# A nanobody for the ArnR1-like winged helix-turn-helix domain-containing protein

The target is the ArnR1-like winged helix-turn-helix domain-containing protein from Metallosphaera tengchongensis.

Target sequence: MGQQKRNDIEIKVKLLESCKEGIKRTRLMYLSNLSYRTFCKYVDFLIDSGFITYEEKEYRITKKGQQYLRSAKEYLELKEKLKKLREEVS

Starting nanobody, the first parent, numbered sequentially along the chain: EVQLVESGGGLVQPGGSLRLSCAASGFTISDYPMAWFRQAPGKEREFVAESDTDSDIIYGASVVGRFTMSRDDSKNTVYLQMNSLRAEDTAVYYCAAIKVPRGRKSTIYWGQGTLVTVSS

The two are predicted to dock like this:
Amino acid sequence: MGQQKRNDIEIKVKLLESCKEGIKRTRLMYLSNLSYRTFCKYVDFLIDSGFITYEEKEYRITKKGQQYLRSAKEYLELKEKLKKLREEVS
Amino acid sequence: EVQLVESGGGLVQPGGSLRLSCAASGFTISDYPMAWFRQAPGKEREFVAESDTDSDIIYGASVVGRFTMSRDDSKNTVYLQMNSLRAEDTAVYYCAAIKVPRGRKSTIYWGQGTLVTVSS
Repeated sequence: MGQQKRNDIEIKVKLLESCKEGIKRTRLMYLSNLSYRTFCKYVDFLIDSGFITYEEKEYRITKKGQQYLRSAKEYLELKEKLKKLREEVS
Repeated sequence: EVQLVESGGGLVQPGGSLRLSCAASGFTISDYPMAWFRQAPGKEREFVAESDTDSDIIYGASVVGRFTMSRDDSKNTVYLQMNSLRAEDTAVYYCAAIKVPRGRKSTIYWGQGTLVTVSS
């Protein structure tokens, strides 16, 4: 459960970071390192959620997307800290 | 109103080359990402190539280095140059236009397809 959610969030973070300064679709797909089908699924989700927009042939992160990106990065950092603590006490 | 018509498919020997064309009508290809897909018998439709502009092109792993996509905006046409063809390239090839609406998920406009058979 947590492992699949972590991978899902990591993909969203990568995509959102790539969209900070505007990016064309083929470039974003290349940087994502996702299959075509998976890429479309995540991008559609980010658009539907209001985290990115597509204007003038470029994807751009929104203010709502930046807020999500900040929270998602914090979540991933905390998960990494928890993993390290578990290793220390085992 | 939107139409994509593929042509140039046919029978070719392994190692051979073939050039596919896709003529668009009802819209201007410079406004959309354009793509090629293929579907072999009994398999799901597979991504082949996508172009945002003349220079921004991405290829599927199975065809990179062998296939070249190009666009001619003046003829409202996209092309797929297929070199070093193999039996596994046998498929119906589809041209596609990708509409990415503001605030909504993308939709794909498909052509009817053209058959490419690679066989000795």

All structures and binding effects described here are computed, not measured.

## Across the three binding loops

What happens when Pro33Thr in CDR1, Asp56Gln in CDR2 and Ile98Leu in CDR3 are made together?

Result: The Pro33Thr/Asp56Gln/Ile98Leu variant is predicted to bind far worse, so the parent stays. In the parent, Pro33 rests against the target's Arg25, Asp56 lightly touches Thr26, and Ile98 makes slight contact with Arg25 and Tyr36. The model finds no reliable placement for the variant, so there are no new contacts to compare. With three changes made at once, the loss cannot be assigned to any one of them.

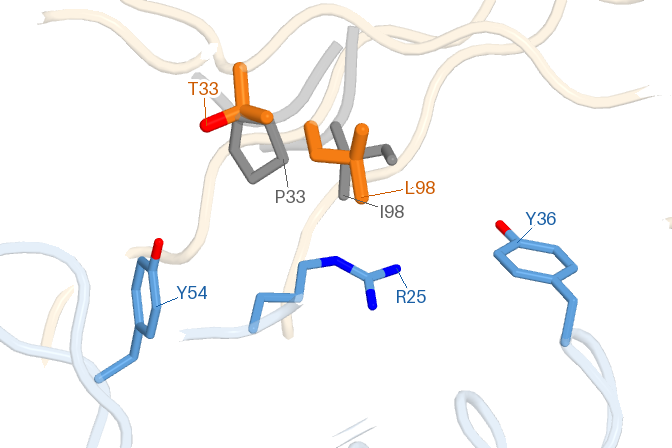
Ile98Leu and Pro33Thr near target residues Arg25, Tyr36 and Tyr54, with old side chains gray, new ones orange and the target's blue. Here and below, any dashes link polar atoms that lie close in one sampled model; the description keeps to bonds found in a majority of the models.

## The CDR2 edge

Ile58 lies near the end of CDR2. What does the slightly smaller Val do there?

Result: Ile58Val is predicted to bind about as well as the parent, which is kept. Both side chains lie against the target's Thr26, Met29 and Tyr30. Val is still hydrophobic, and that is probably enough to preserve the contact.

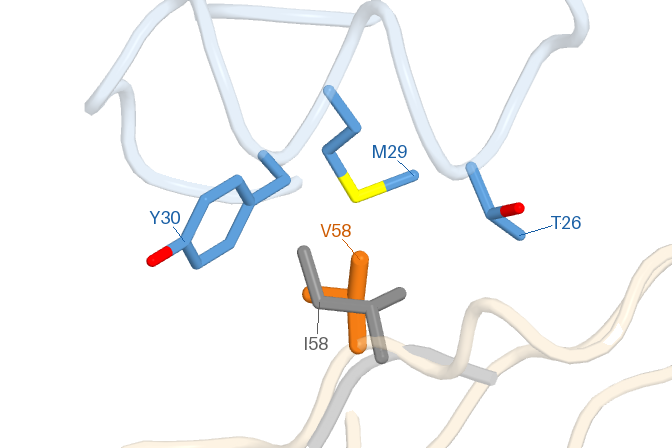
Ile58Val beside target residues Thr26, Met29 and Tyr30.

What if the same residue becomes a large aromatic, Ile58Tyr?

Result: Little change in affinity is expected, and the parent stays. Tyr58 keeps Met29 and Tyr30, gives up Thr26, and gains a side-chain hydrogen bond to the backbone of the target's Leu34. Nearby, the binder's Glu50 exchanges its packing on Thr26 for a hydrogen bond, Asp52 adds a backbone hydrogen bond to Thr26, and Asp56 now leans on that residue. The gains and losses seem to offset each other.

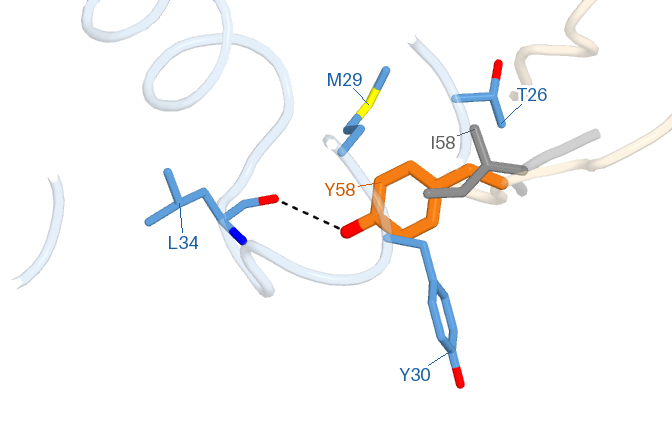
Ile58Tyr beside target residues Thr26, Met29, Tyr30 and Leu34.

Thr53 sits in the middle of CDR2. How does Thr53Ile fare?

Result: This variant is predicted to bind worse, and the parent is retained. Thr53 makes only light contact with the target's Lys24, and Ile53 has no dependable modelled position. A likely reason is that a purely hydrophobic side chain is a poor neighbor for a charged lysine.

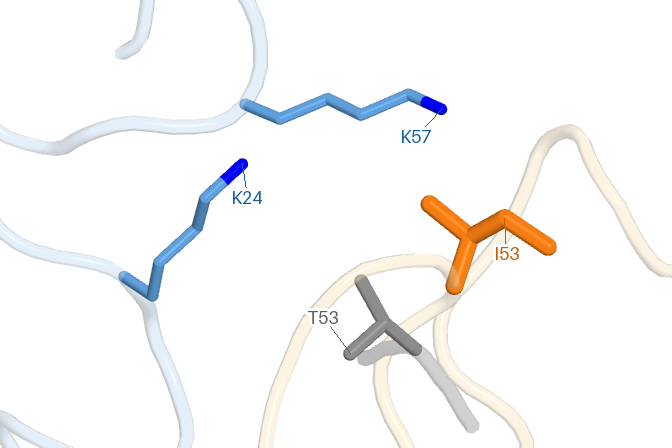
Thr53Ile near target residues Lys24 and Lys57.

## The acidic patch facing CDR3

Lys105 is in the later part of CDR3. What does Lys105Leu do?

Result: The change is expected to reduce affinity, and the parent stands. Lys105 lies against the target's Asp44, whereas Leu105 cannot be placed with confidence. Leu is similar in bulk but uncharged, so the loss of a positive charge beside an acidic residue is the probable cause.

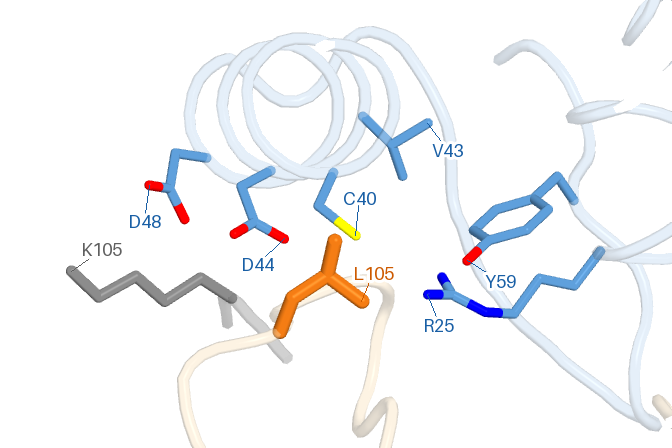
Lys105Leu, laid onto the earlier design's pose, near target residues Asp44 and Asp48.

What of its neighbor, in Ser106Asn?

Result: The variant is predicted to bind about as well as the parent, which remains in place. Ser106 hydrogen-bonds to the target's Asp44 through both its backbone and its side chain. Asn106 has neither bond and only grazes Arg25 and Cys40. As the prediction hardly moves, those two bonds appear to contribute little.

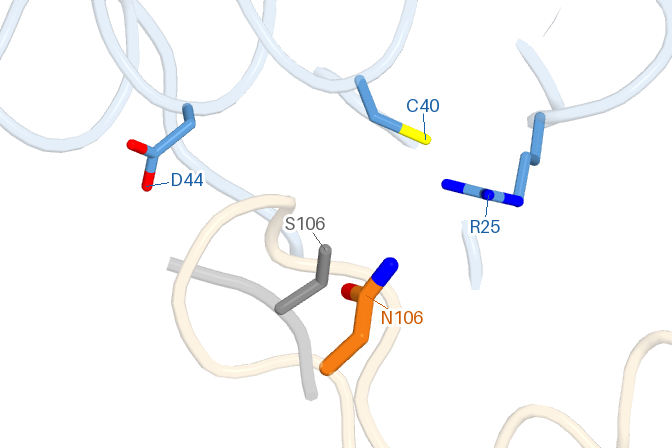
Ser106Asn near target residues Arg25, Cys40 and Asp44.

## The arginine and the tyrosines

Glu50 opens CDR2. What follows from Glu50Tyr?

Result: Affinity is expected to fall sharply, so the parent is unchanged. Glu50 forms a salt bridge with the target's Arg25, hydrogen-bonds to Tyr36, and packs against Arg25 and Thr26. No trustworthy pose emerges for Tyr50. Tyr has no negative charge to pair with Arg25, which probably accounts for much of the loss.

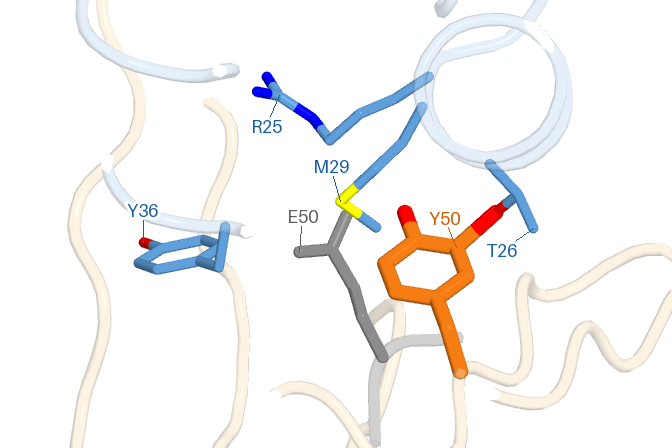
Glu50Tyr near target residues Arg25, Thr26, Met29 and Tyr36.

Val100 is in the first half of CDR3. What does Val100Tyr do?

Result: It is predicted to bind worse, and the parent is kept. Val100 nestles against the target's Tyr54 and Tyr59, but the model cannot place Tyr100 reliably. The much larger side chain may be too big for this site.

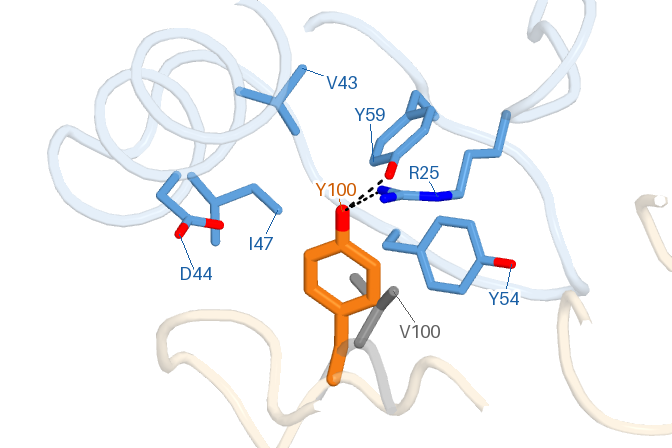
Val100Tyr near target residues Tyr54, Tyr59 and Ile47.

Back at position 50, what if the side chain is removed altogether, with Glu50Gly?

Result: The variant is predicted to bind far worse, and the parent stays. The salt bridge to Arg25 and the hydrogen bond to Tyr36 both depend on the Glu side chain, which Gly lacks, and no convincing pose replaces them. Since Tyr and Gly differ greatly in size yet both fail badly in prediction, the missing negative charge is the likelier common cause.

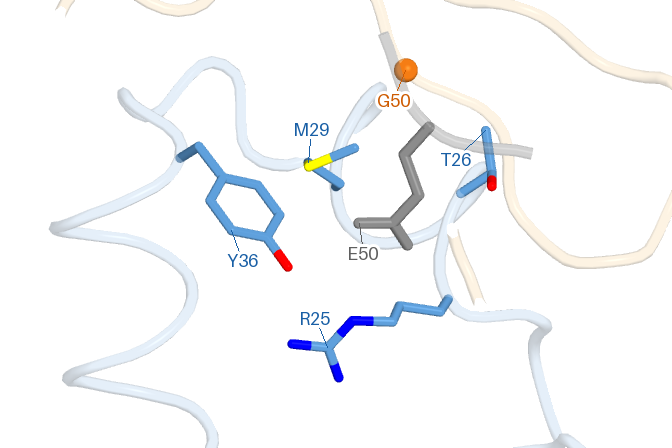
Glu50Gly near target residues Arg25, Thr26, Met29 and Tyr36.

And at position 100, what does the modest enlargement Val100Ile do?

Result: Val100Ile is predicted to bind better and becomes the new parent. Ile100 still packs against Tyr54, though its contact with Tyr59 is no longer seen, so the contact list does not itself explain the gain. One possibility is that the slightly larger hydrophobic side chain fills the site better.

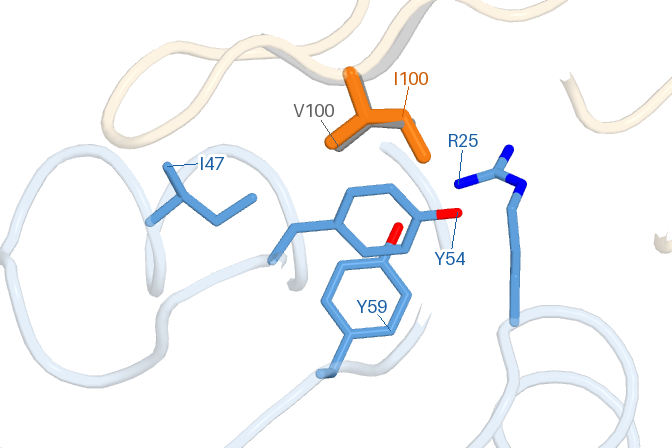
Val100Ile near target residues Tyr54, Tyr59, Arg25 and Ile47.

## Along CDR3

What does Lys105Arg do, keeping the positive charge but changing the group that carries it?

Result: The change is expected to enhance affinity, and Arg105 joins Ile100 in the parent. Lys105 meets only Asp44, while Arg105 lies against both Asp44 and Asp48 and forms a salt bridge with Asp48. The backbone hydrogen bond from Ser106 to Asp44 disappears. Reaching a second acidic residue plausibly outweighs that loss.

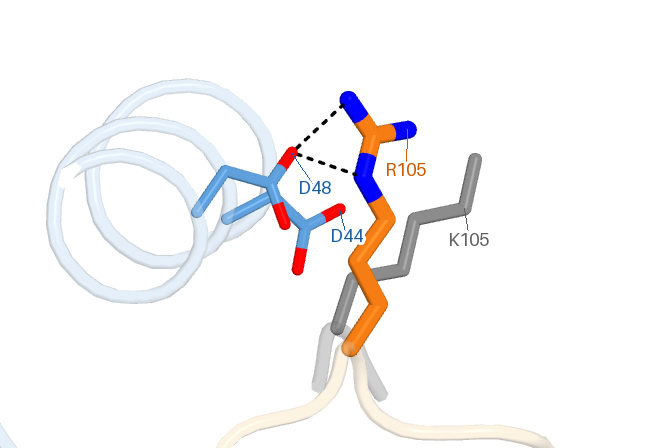
Lys105Arg beside target residues Asp44 and Asp48.

Next door, what does the reverse kind of swap, Arg104Lys, do?

Result: Predicted binding is about the same, and the parent keeps Arg104. Either side chain makes only slight contact with the target's Ile47. Both are long and positively charged, so little is altered.

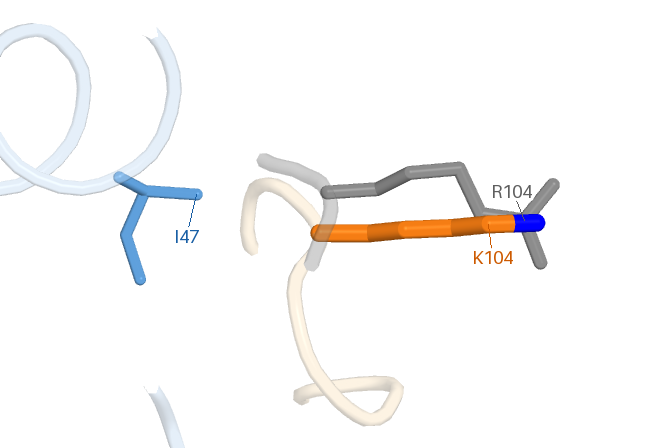
Arg104Lys near target residue Ile47.

Ile98 lies near the start of CDR3. What happens with the polar Ile98Asn?

Result: This variant is predicted to bind far worse, leaving the parent as it was. Ile98 packs against the target's Arg25, and Asn98 has no position the model supports. Replacing a hydrophobic side chain with a polar one probably costs this contact.

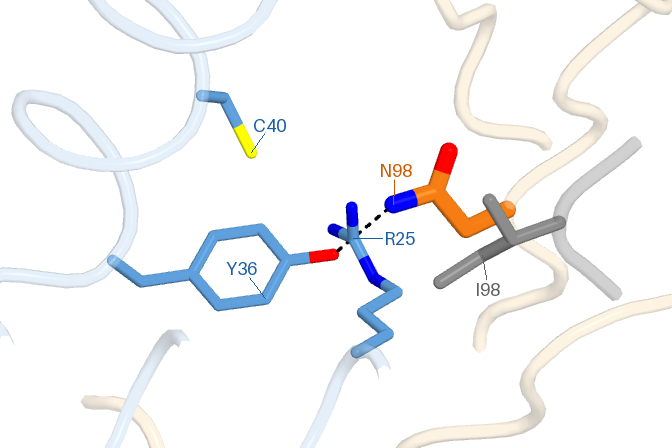
Ile98Asn near target residues Arg25, Tyr36 and Cys40.

## From CDR1 to the CDR3 tip

Asp31 is in CDR1. What does Asp31Asn, which removes its charge, do?

Result: Affinity is expected to stay about the same, and the parent is not replaced. Both Asp31 and Asn31 touch the target's Lys57 only lightly. With no salt bridge in this parent, there is little for the lost charge to undo.

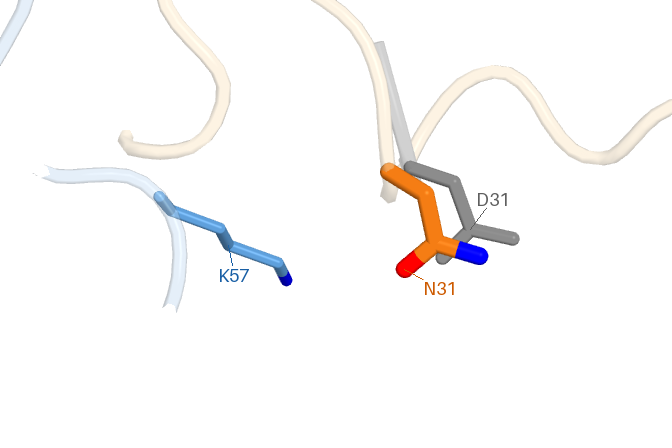
Asp31Asn near target residue Lys57.

Gly103 is near the tip of CDR3. What does Gly103Tyr do?

Result: The variant is predicted to bind better and is the new parent, now with Ile100, Tyr103 and Arg105. Gly103 makes faint contact with the target's Ile47, while Tyr103 rests against Thr53. Elsewhere, Arg102 gains a backbone-to-backbone hydrogen bond with Tyr54, and the backbones of Arg105 and Ser106 bond to Asp48 and Asp44. The added side chain likely supplies contact surface that Gly cannot.

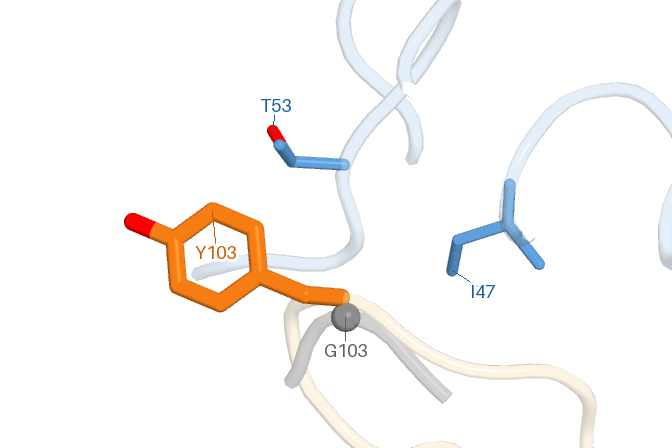
Gly103Tyr near target residues Ile47 and Thr53.

## Returning to CDR2

In this changed parent, what does Ile58Val do?

Result: It is again predicted to bind about as well as the parent, which is carried on with Ile58. Val58 keeps Thr26 and Met29 but loses Tyr30, and the backbone bond from Ser106 to Asp44 goes too. The shared hydrophobic character of the two side chains may explain why so little changes.

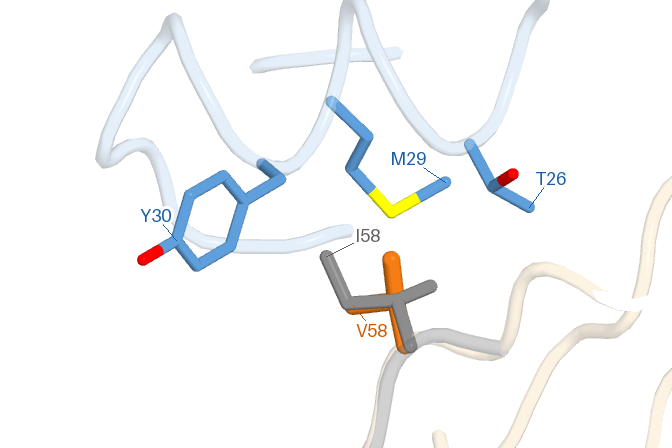
Ile58Val beside target residues Thr26, Met29 and Tyr30, in the newer parent.

What if Ile58Val is combined with two neighboring changes, as Asp56Ser/Ile57Val/Ile58Val?

Result: The combination is expected to enhance affinity, and all three changes enter the parent. Asp56 bonds to the target's Thr26 through its backbone, whereas Ser56 does so through its side chain. Residue 57 has no steady target contact before or after, and Val58 keeps Thr26 and Met29 but not Tyr30. Elsewhere, Asp31 forms a salt bridge with Lys57 and Asp54 packs against Lys24, while Ser106 loses its backbone bond to Asp44. Ile58Val alone has little predicted effect, so the gain probably needs one or both of the other changes, but which one is unresolved.

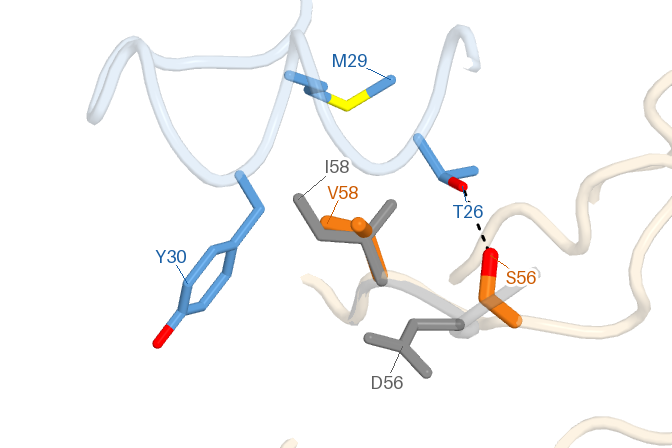
Ile58Val and Asp56Ser near target residues Thr26, Met29 and Tyr30.

Asp52 is also in CDR2. What does Asp52Asn do?

Result: The variant is predicted to bind worse, and the parent stays. Asp52 packs against Lys24 and Thr26, and its side chain hydrogen-bonds to Thr26 and to the backbone of Arg25 and Thr26. Asn52 retains only packing on Thr26. Losing a negative charge close to Lys24 and Arg25 is a plausible reason.

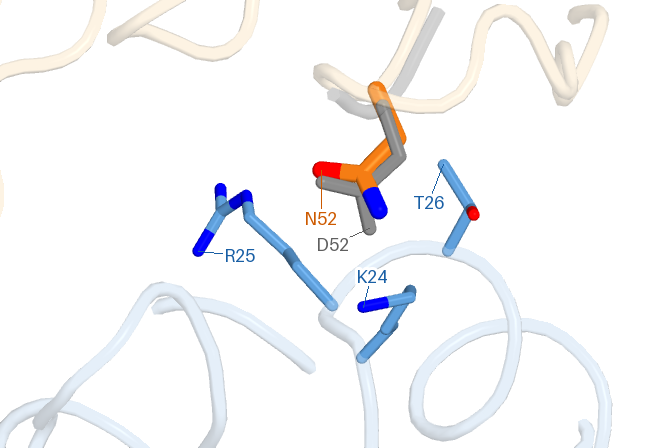
Asp52Asn near target residues Lys24, Arg25 and Thr26.

## The finished interface

The best design overall is therefore the parent carrying Asp56Ser, Ile57Val, Ile58Val, Val100Ile, Gly103Tyr and Lys105Arg. It is predicted to bind far better than the starting nanobody.

Final nanobody sequence: EVQLVESGGGLVQPGGSLRLSCAASGFTISDYPMAWFRQAPGKEREFVAESDTDSSVVYGASVVGRFTMSRDDSKNTVYLQMNSLRAEDTAVYYCAAIKIPRYRRSTIYWGQGTLVTVSS

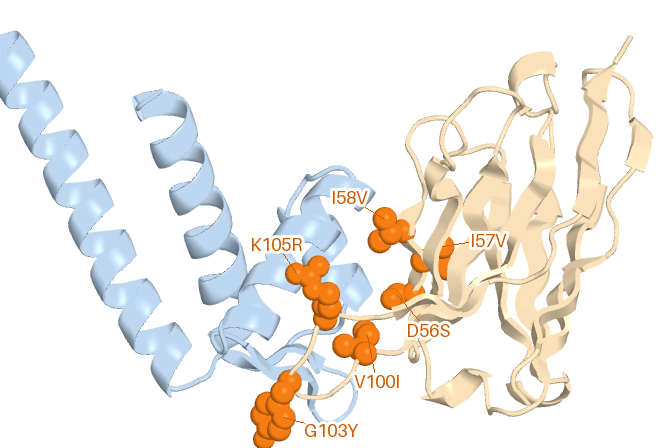
The whole final complex, with the target pale blue, the binder pale orange and the side chains that differ from the start shown as orange spheres.

## What this target wants from a binder

The predictions favor negative charge facing the target's Arg25 and Lys24. Glu50 is the clearest case, as both replacements are predicted to be far worse, and Asp52 also merits keeping. Asp31 is more tolerant: losing its charge mattered little before its salt bridge with Lys57 appeared, and it was not retested afterward.

Opposite Asp44 and Asp48, the favored side chain is positive. At position 105, Arg is predicted to surpass Lys, and Leu to fall short. Ser106 looks less critical, since its bonds to Asp44 come and go without a consistent penalty.

Hydrophobic side chains suit positions 58, 98 and 100, within limits. Position 58 accepts Ile, Val or Tyr. Position 100 favors Ile over Val and disfavors Tyr. Position 98 should avoid Asn, while Leu there was tried only alongside other changes. Tyr103 adds useful contact near Thr53, but Thr53 on the binder itself should not become Ile.

Ser56 and Val57 are supported only as part of a combination. Pro33, Phe37, Glu44, Phe47 and Arg102 also touch the target in the final model, but none was tested alone, so keeping them is a cautious choice, not a demonstrated need.